# Editing a minibinder against a Bacillaceae helix-turn-helix protein

The target is a helix-turn-helix domain-containing protein from Bacillaceae.

Target sequence: MNSIGEKVRDLRSERRMTLKQVSEKTGLSISFISQVETNKCSVTLESLMKISEALNVKPSYFFPKEANTSYKKSVVISKQPNVEENESAIDFAYKDLSGKFSDQRFTPTLITLEPRKEGVTPMSHSGQEFIYILEGTLTIIMNDDLIDLKPGESIHMESTIPHNWMNLTDSIIKFLYVSAN

Starting binder sequence: SFYLLIQRDPDLRRMFENYFREQLREHRERERRRGRLSARARERAEEQLAVQAFFYFRLLYRRFVRSQ

Predicted starting complex, target first:
């Protein structure tokens, strides 16, 4: 199986592009691209997206196990509202409700959060998110503020604002979490 | 499962490890600015961070492979 670096080098050669040309199209340094191609450093998903655009391939090219699944689906119906996938973690379970479509634009997730009285830290990530509470009271830490959301309440936010979820109650919380770029 | 995918793909595993390492670095810098946590509280916060980082990395990966 070819590494990501080998795939990048092979594609660049097939396109008859220099490292300089890829650097100009991506904004990544020549040195960085060379190190990625020779497996001397890891690439982030964001940088690999820029490289895939410069080399005119779909991002799924780099992960061939993913390339075939998106072609087969245009509708997915879920009739089981509870958590079914074993993505177990301490006090946190989720079910991916997306259709896993080609060019998927958002990811809806059903989240079940067990009580946890302390021990979260704010995190940031790209994109936007929307949360709608189905059951229980969710506490969101956002910058220095605590915000409580009850069933039927929602928040829509830029995900780059440092934030995290807390269950400061004695009961489970269920909420819909939707993330997008 | 996504956990199995990461375990069997060395490139993807390295990408997640680097993602998590950066999240942990940012957490520890913020912790220093806000004051000290007890050793137990720090351990619990880092456990949750790992869970949350894995969840977010999975979302980033899925956006990536499903992009045009």

Every structure here is computed, so each effect on binding is a prediction rather than a measurement.

## Round 1: R30->Y/R62->K/R63->Q

With R30->Y/R62->K/R63->Q, predicted binding is stronger, and this design becomes the current lead. The Y30 ring lies against target T121 and P122, where arginine reached only P122. K62 keeps the salt bridge to target D96 and adds a hydrogen bond to S98, while the shorter Q63 keeps target N181 but loses S179 and A180. No single edit can take the credit.

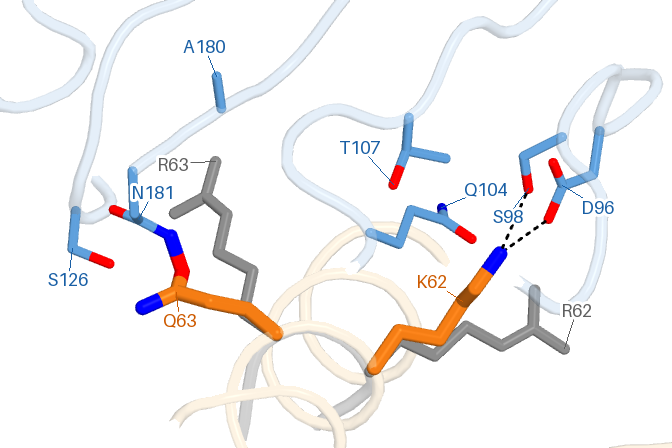
R63->Q and R62->K near target D96, S98 and N181, with old side chains gray, new ones orange and target residues blue. Dashes in these pictures mark polar contacts in a single prediction; the discussion ignores those that don't recur across predictions.

## Round 2: R58->I

R58->I leaves predicted affinity about the same, and the lead stands. Isoleucine gives up a salt bridge to target D96 and only grazes Y94, suggesting that this bridge is dispensable.

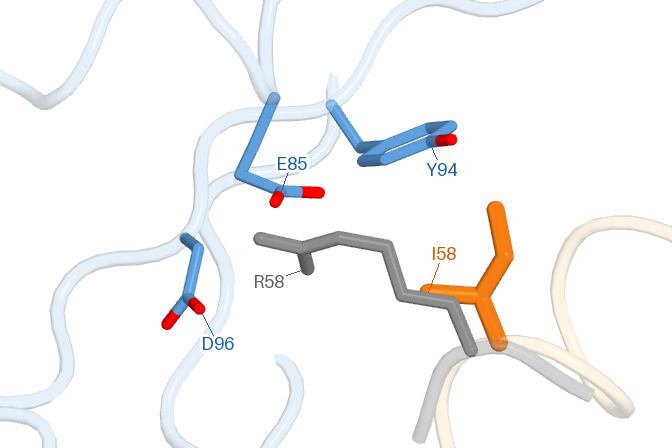
R58->I beside target E85, Y94 and D96.

## Round 3: N18->H

N18->H makes little difference to predicted binding and is not kept. A hydrogen bond to target S42 gives way to faint contact with S42 and T44, so that bond seems to contribute little.

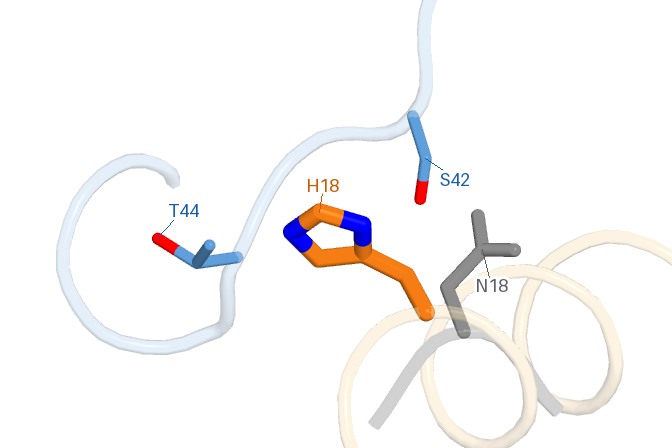
N18->H beside target S42 and T44.

## Round 4: Y30->R/A53->S/L60->E

Y30->R/A53->S/L60->E is predicted to bind about as well as the current lead, which stays. R30 trades the ring's packing for a hydrogen bond to the backbone of target P122. S53, like alanine, hardly reaches target M123, and E60 sits closer to target L45 than leucine did. These changes may each be small, or may cancel.

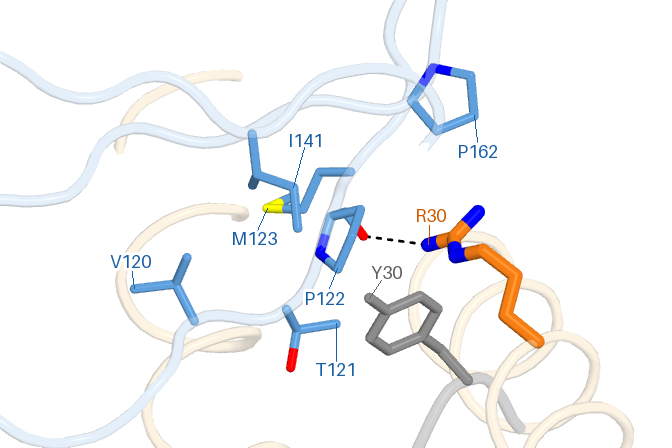
Y30->R near target V120, T121 and P122.

## Round 5: F55->I

After F55->I, predicted affinity decreases sharply, and the edit is dropped. Phenylalanine spans target F92, Y94, T109 and Y177, whereas isoleucine retains only Y94. A shorter, branched side chain probably cannot cover these aromatic-rich strands as a flat ring does.

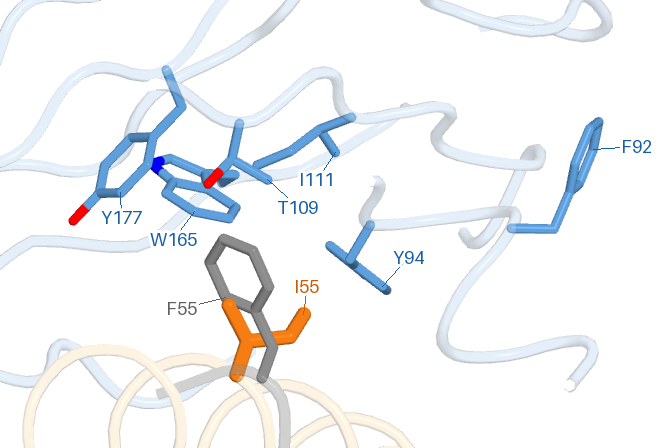
F55->I among target F92, Y94, T109 and Y177.

## Round 6: H27->L/L49->P

H27->L/L49->P is predicted to bind far worse and is discarded. In the lead, H27 hydrogen-bonds to target T121 and L49 rests on target M123, but the variant cannot be placed reliably. Leucine cannot form that bond, and proline probably disrupts the binder's third helix because it lacks a backbone NH. Either edit could be responsible.

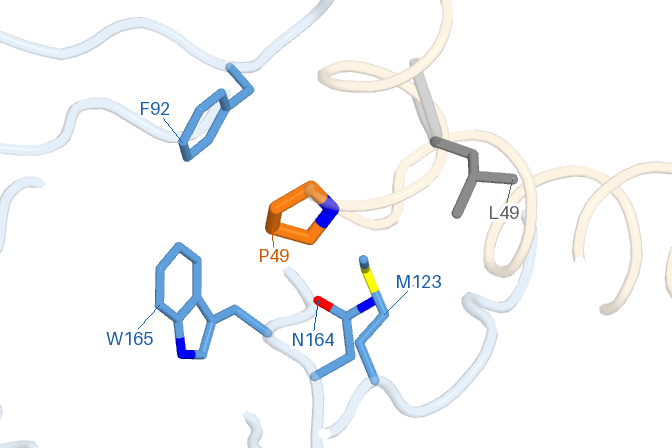
L49->P, overlaid on the lead's pose, near target M123, N164 and W165.

## Round 7: Y30->W

With Y30->W, predicted binding is essentially unchanged, so tyrosine stays. Both rings contact target T121 and P122, and the larger one finds no new partner.

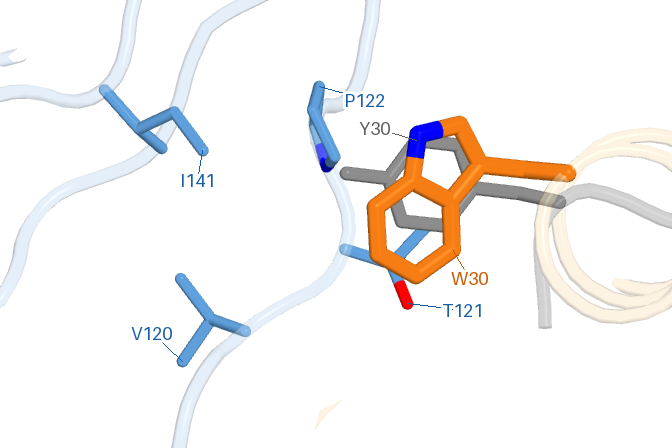
Y30->W beside target T121 and P122.

## Round 8: L60->G

L60->G increases predicted affinity and joins the current lead. Leucine only brushed target L45 and S126, and glycine barely reaches L45. Elsewhere, binder A45 meets target G119, binder Q52 bonds to target R116, and binder F55 reaches target I111, although binder M15 loses target F63. Glycine usually destabilizes helices, but removing bulk here may let this one settle more closely.

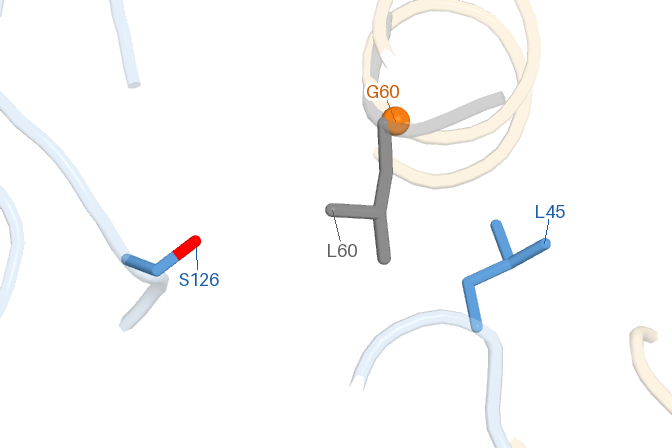
L60->G near target L45 and S126.

## Round 9: F55->I

Repeated on the new lead, F55->I makes predicted binding much weaker and is again rejected. Isoleucine keeps target Y94 and picks up I90, but loses F92, T109, I111 and Y177. Hydrophobicity alone appears insufficient here.

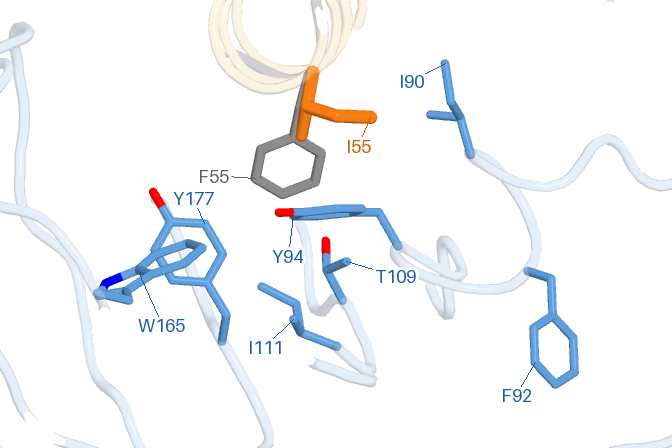
F55->I among target I90, F92, Y94, I111 and Y177.

## Round 10: D11->L/V51->Y/R58->L

The D11->L/V51->Y/R58->L design is predicted to bind worse, so the lead holds. L11 touches target I4 and V43 but loses aspartate's hydrogen bond to the I4 backbone. At binder position 51, tyrosine meets target A89 and I90 instead of F92, while L58 still contacts target Y94. The lost bond and displaced packing are plausible costs, though neither is isolated.

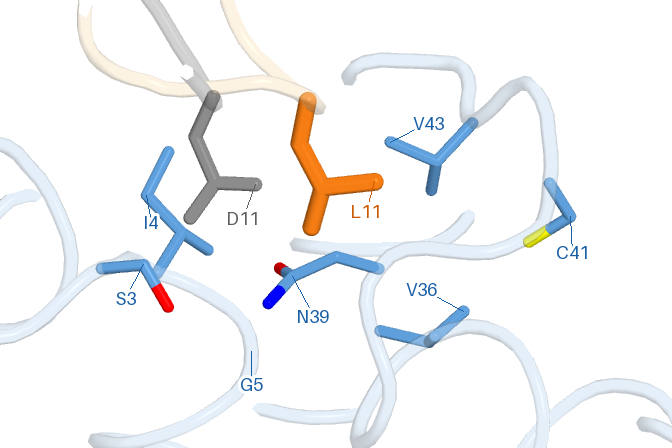
D11->L near target S3, I4 and V43.

## Round 11: E47->Y

Predicted affinity decreases greatly with E47->Y, which is not kept. Glutamate lay against target I90, and the variant has no dependable binding pose. The ring's bulk or the lost charge may matter, but that modest contact does not explain so large an effect.

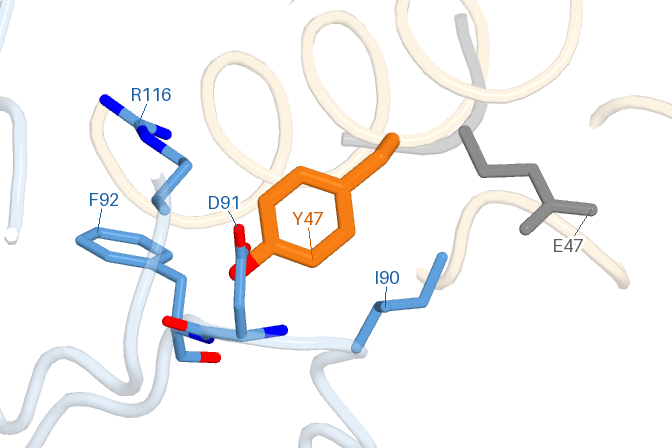
E47->Y, overlaid on the lead's pose, near target I90, D91 and R116.

## Round 12: M15->A/V65->L

M15->A/V65->L gives far weaker predicted binding and is set aside. In the lead, M15 stretches across target V43, T44 and L45, and V65 meets target F63 and E66. The variant's placement is uncertain. Alanine probably leaves a hydrophobic gap, but the larger leucine could also interfere.

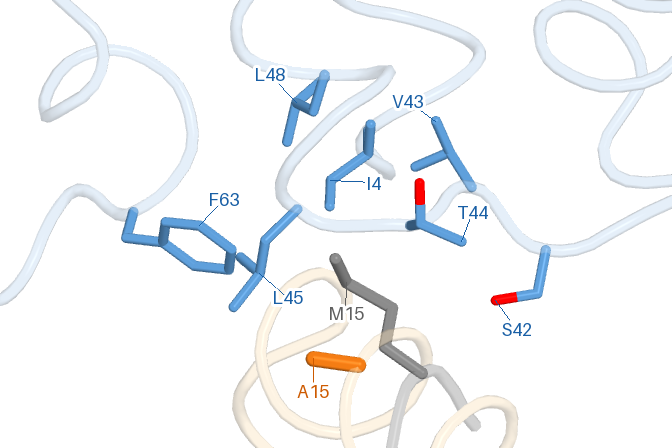
M15->A, overlaid on the lead's pose, near target V43, T44 and L45.

## Round 13: D9->N/G60->F/Q63->R

With D9->N/G60->F/Q63->R, predicted affinity decreases, and the lead is unchanged. N9 remains marginal near target F63. F60 presses against target H125, and R63 keeps target N181 but lacks the hydrogen bond that Q63 now makes to target S179. A penalty for bulk at binder position 60 would fit round 8, though the other edits may contribute.

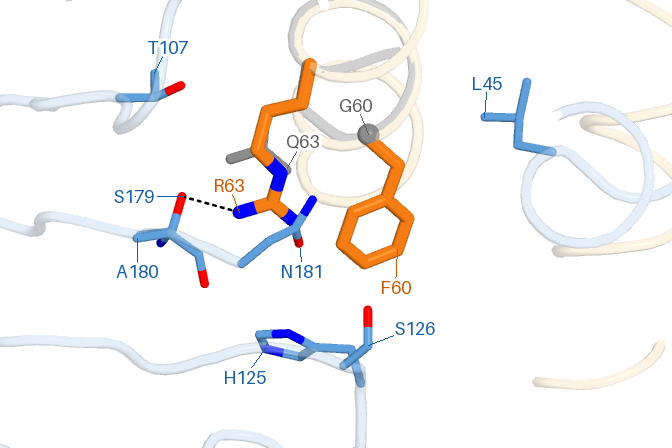
Q63->R and G60->F near target H125, S179 and N181.

## Round 14: Q52->R

The Q52->R variant is predicted to bind worse and is dropped. Glutamine hydrogen-bonds to target R116 and N164. Arginine loses the R116 bond but adds a salt bridge to target D91 and contacts with F92 and W165. More contacts need not help: the extra positive charge near target R116 may outweigh them.

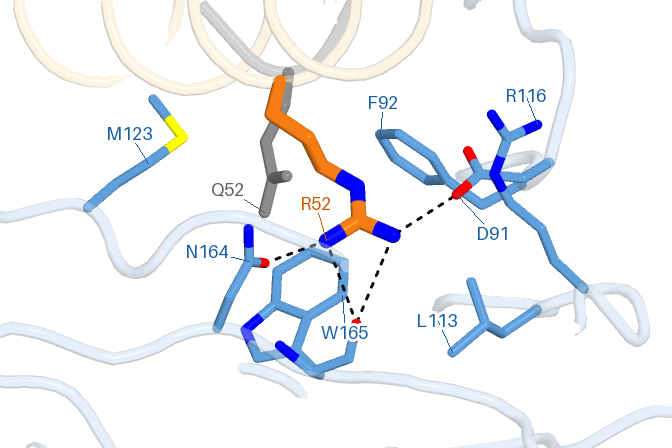
Q52->R among target D91, R116, N164 and W165.

## Round 15: F54->L/Y61->R

For F54->L/Y61->R, predicted binding is much weaker, and neither edit is kept. Y61 lay against target F63 and E66 and hydrogen-bonded to E66, whereas arginine finds no stable partner and the binder shifts. Binder position 54 is peripheral before and after, making the lost tyrosine the likelier cause.

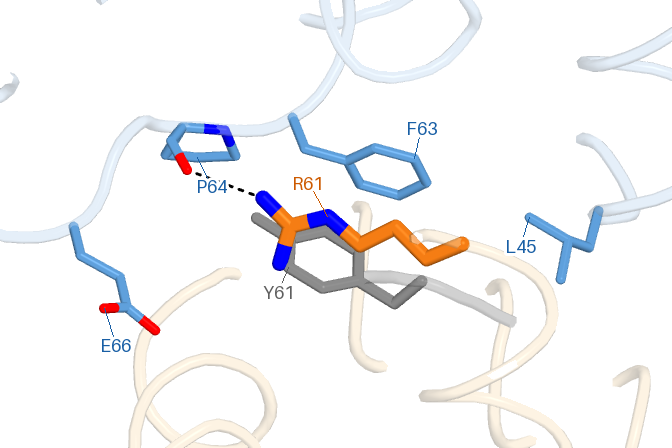
Y61->R near target F63, P64 and E66.

## Round 16: N18->D/E31->Q

N18->D/E31->Q is predicted to bind better and becomes the current lead. D18 preserves the hydrogen bond to target S42. Where glutamate only skimmed a target loop, Q31 contacts its G119 and hydrogen-bonds to its T121. A neutral amide may suit this loop, which carries the acidic E118, but neither edit is tested alone.

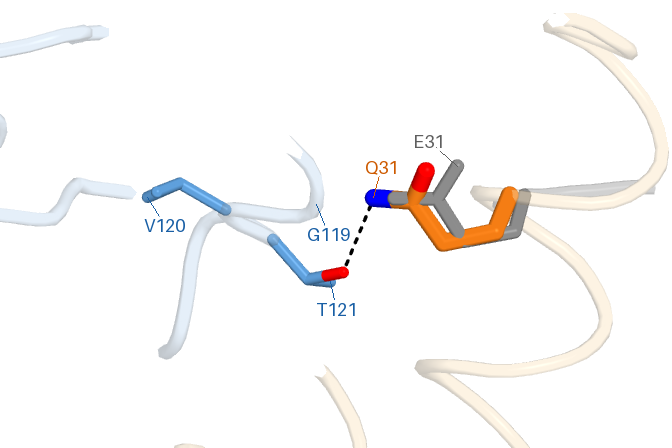
E31->Q beside target G119, V120 and T121.

## The final design

The best design overall carries N18->D/R30->Y/E31->Q/L60->G/R62->K/R63->Q and is predicted to bind far better than the start.

Final binder sequence: SFYLLIQRDPDLRRMFEDYFREQLREHREYQRRRGRLSARARERAEEQLAVQAFFYFRLGYKQFVRSQ

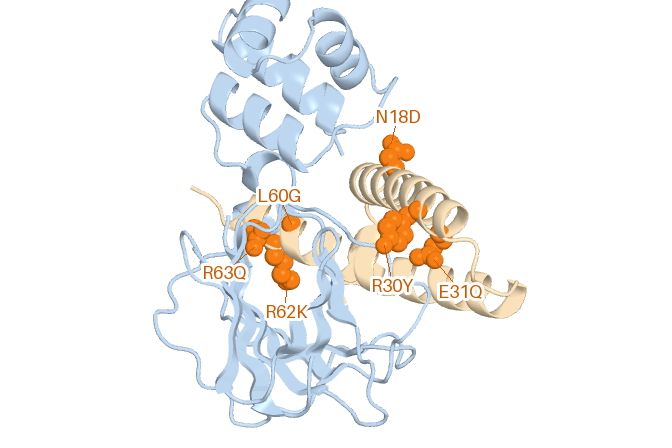
The final complex, with the target pale blue, the binder pale orange and side chains that differ from the start as orange spheres.

## What this target wants

The predictions most clearly favor an aromatic ring at binder position 55, covering target F92, Y94, T109 and Y177. On the patch around target L45 and F63, they favor keeping the binder's long M15 and aromatic Y61, though that evidence comes from paired edits. Binder F64 also sits there but is never varied.

Among polar binder positions, the models favor glutamine at 52 and glutamate at 47. More tentatively, they favor hydrogen-bonding side chains at 11, 27, 31 and 63. Glycine does best at 60, while 18, 30 and 58 tolerate some variety.

The predictions argue against isoleucine at binder position 55, arginine at 52 and tyrosine at 47, and probably against a bulky ring at 60 or proline within the third helix.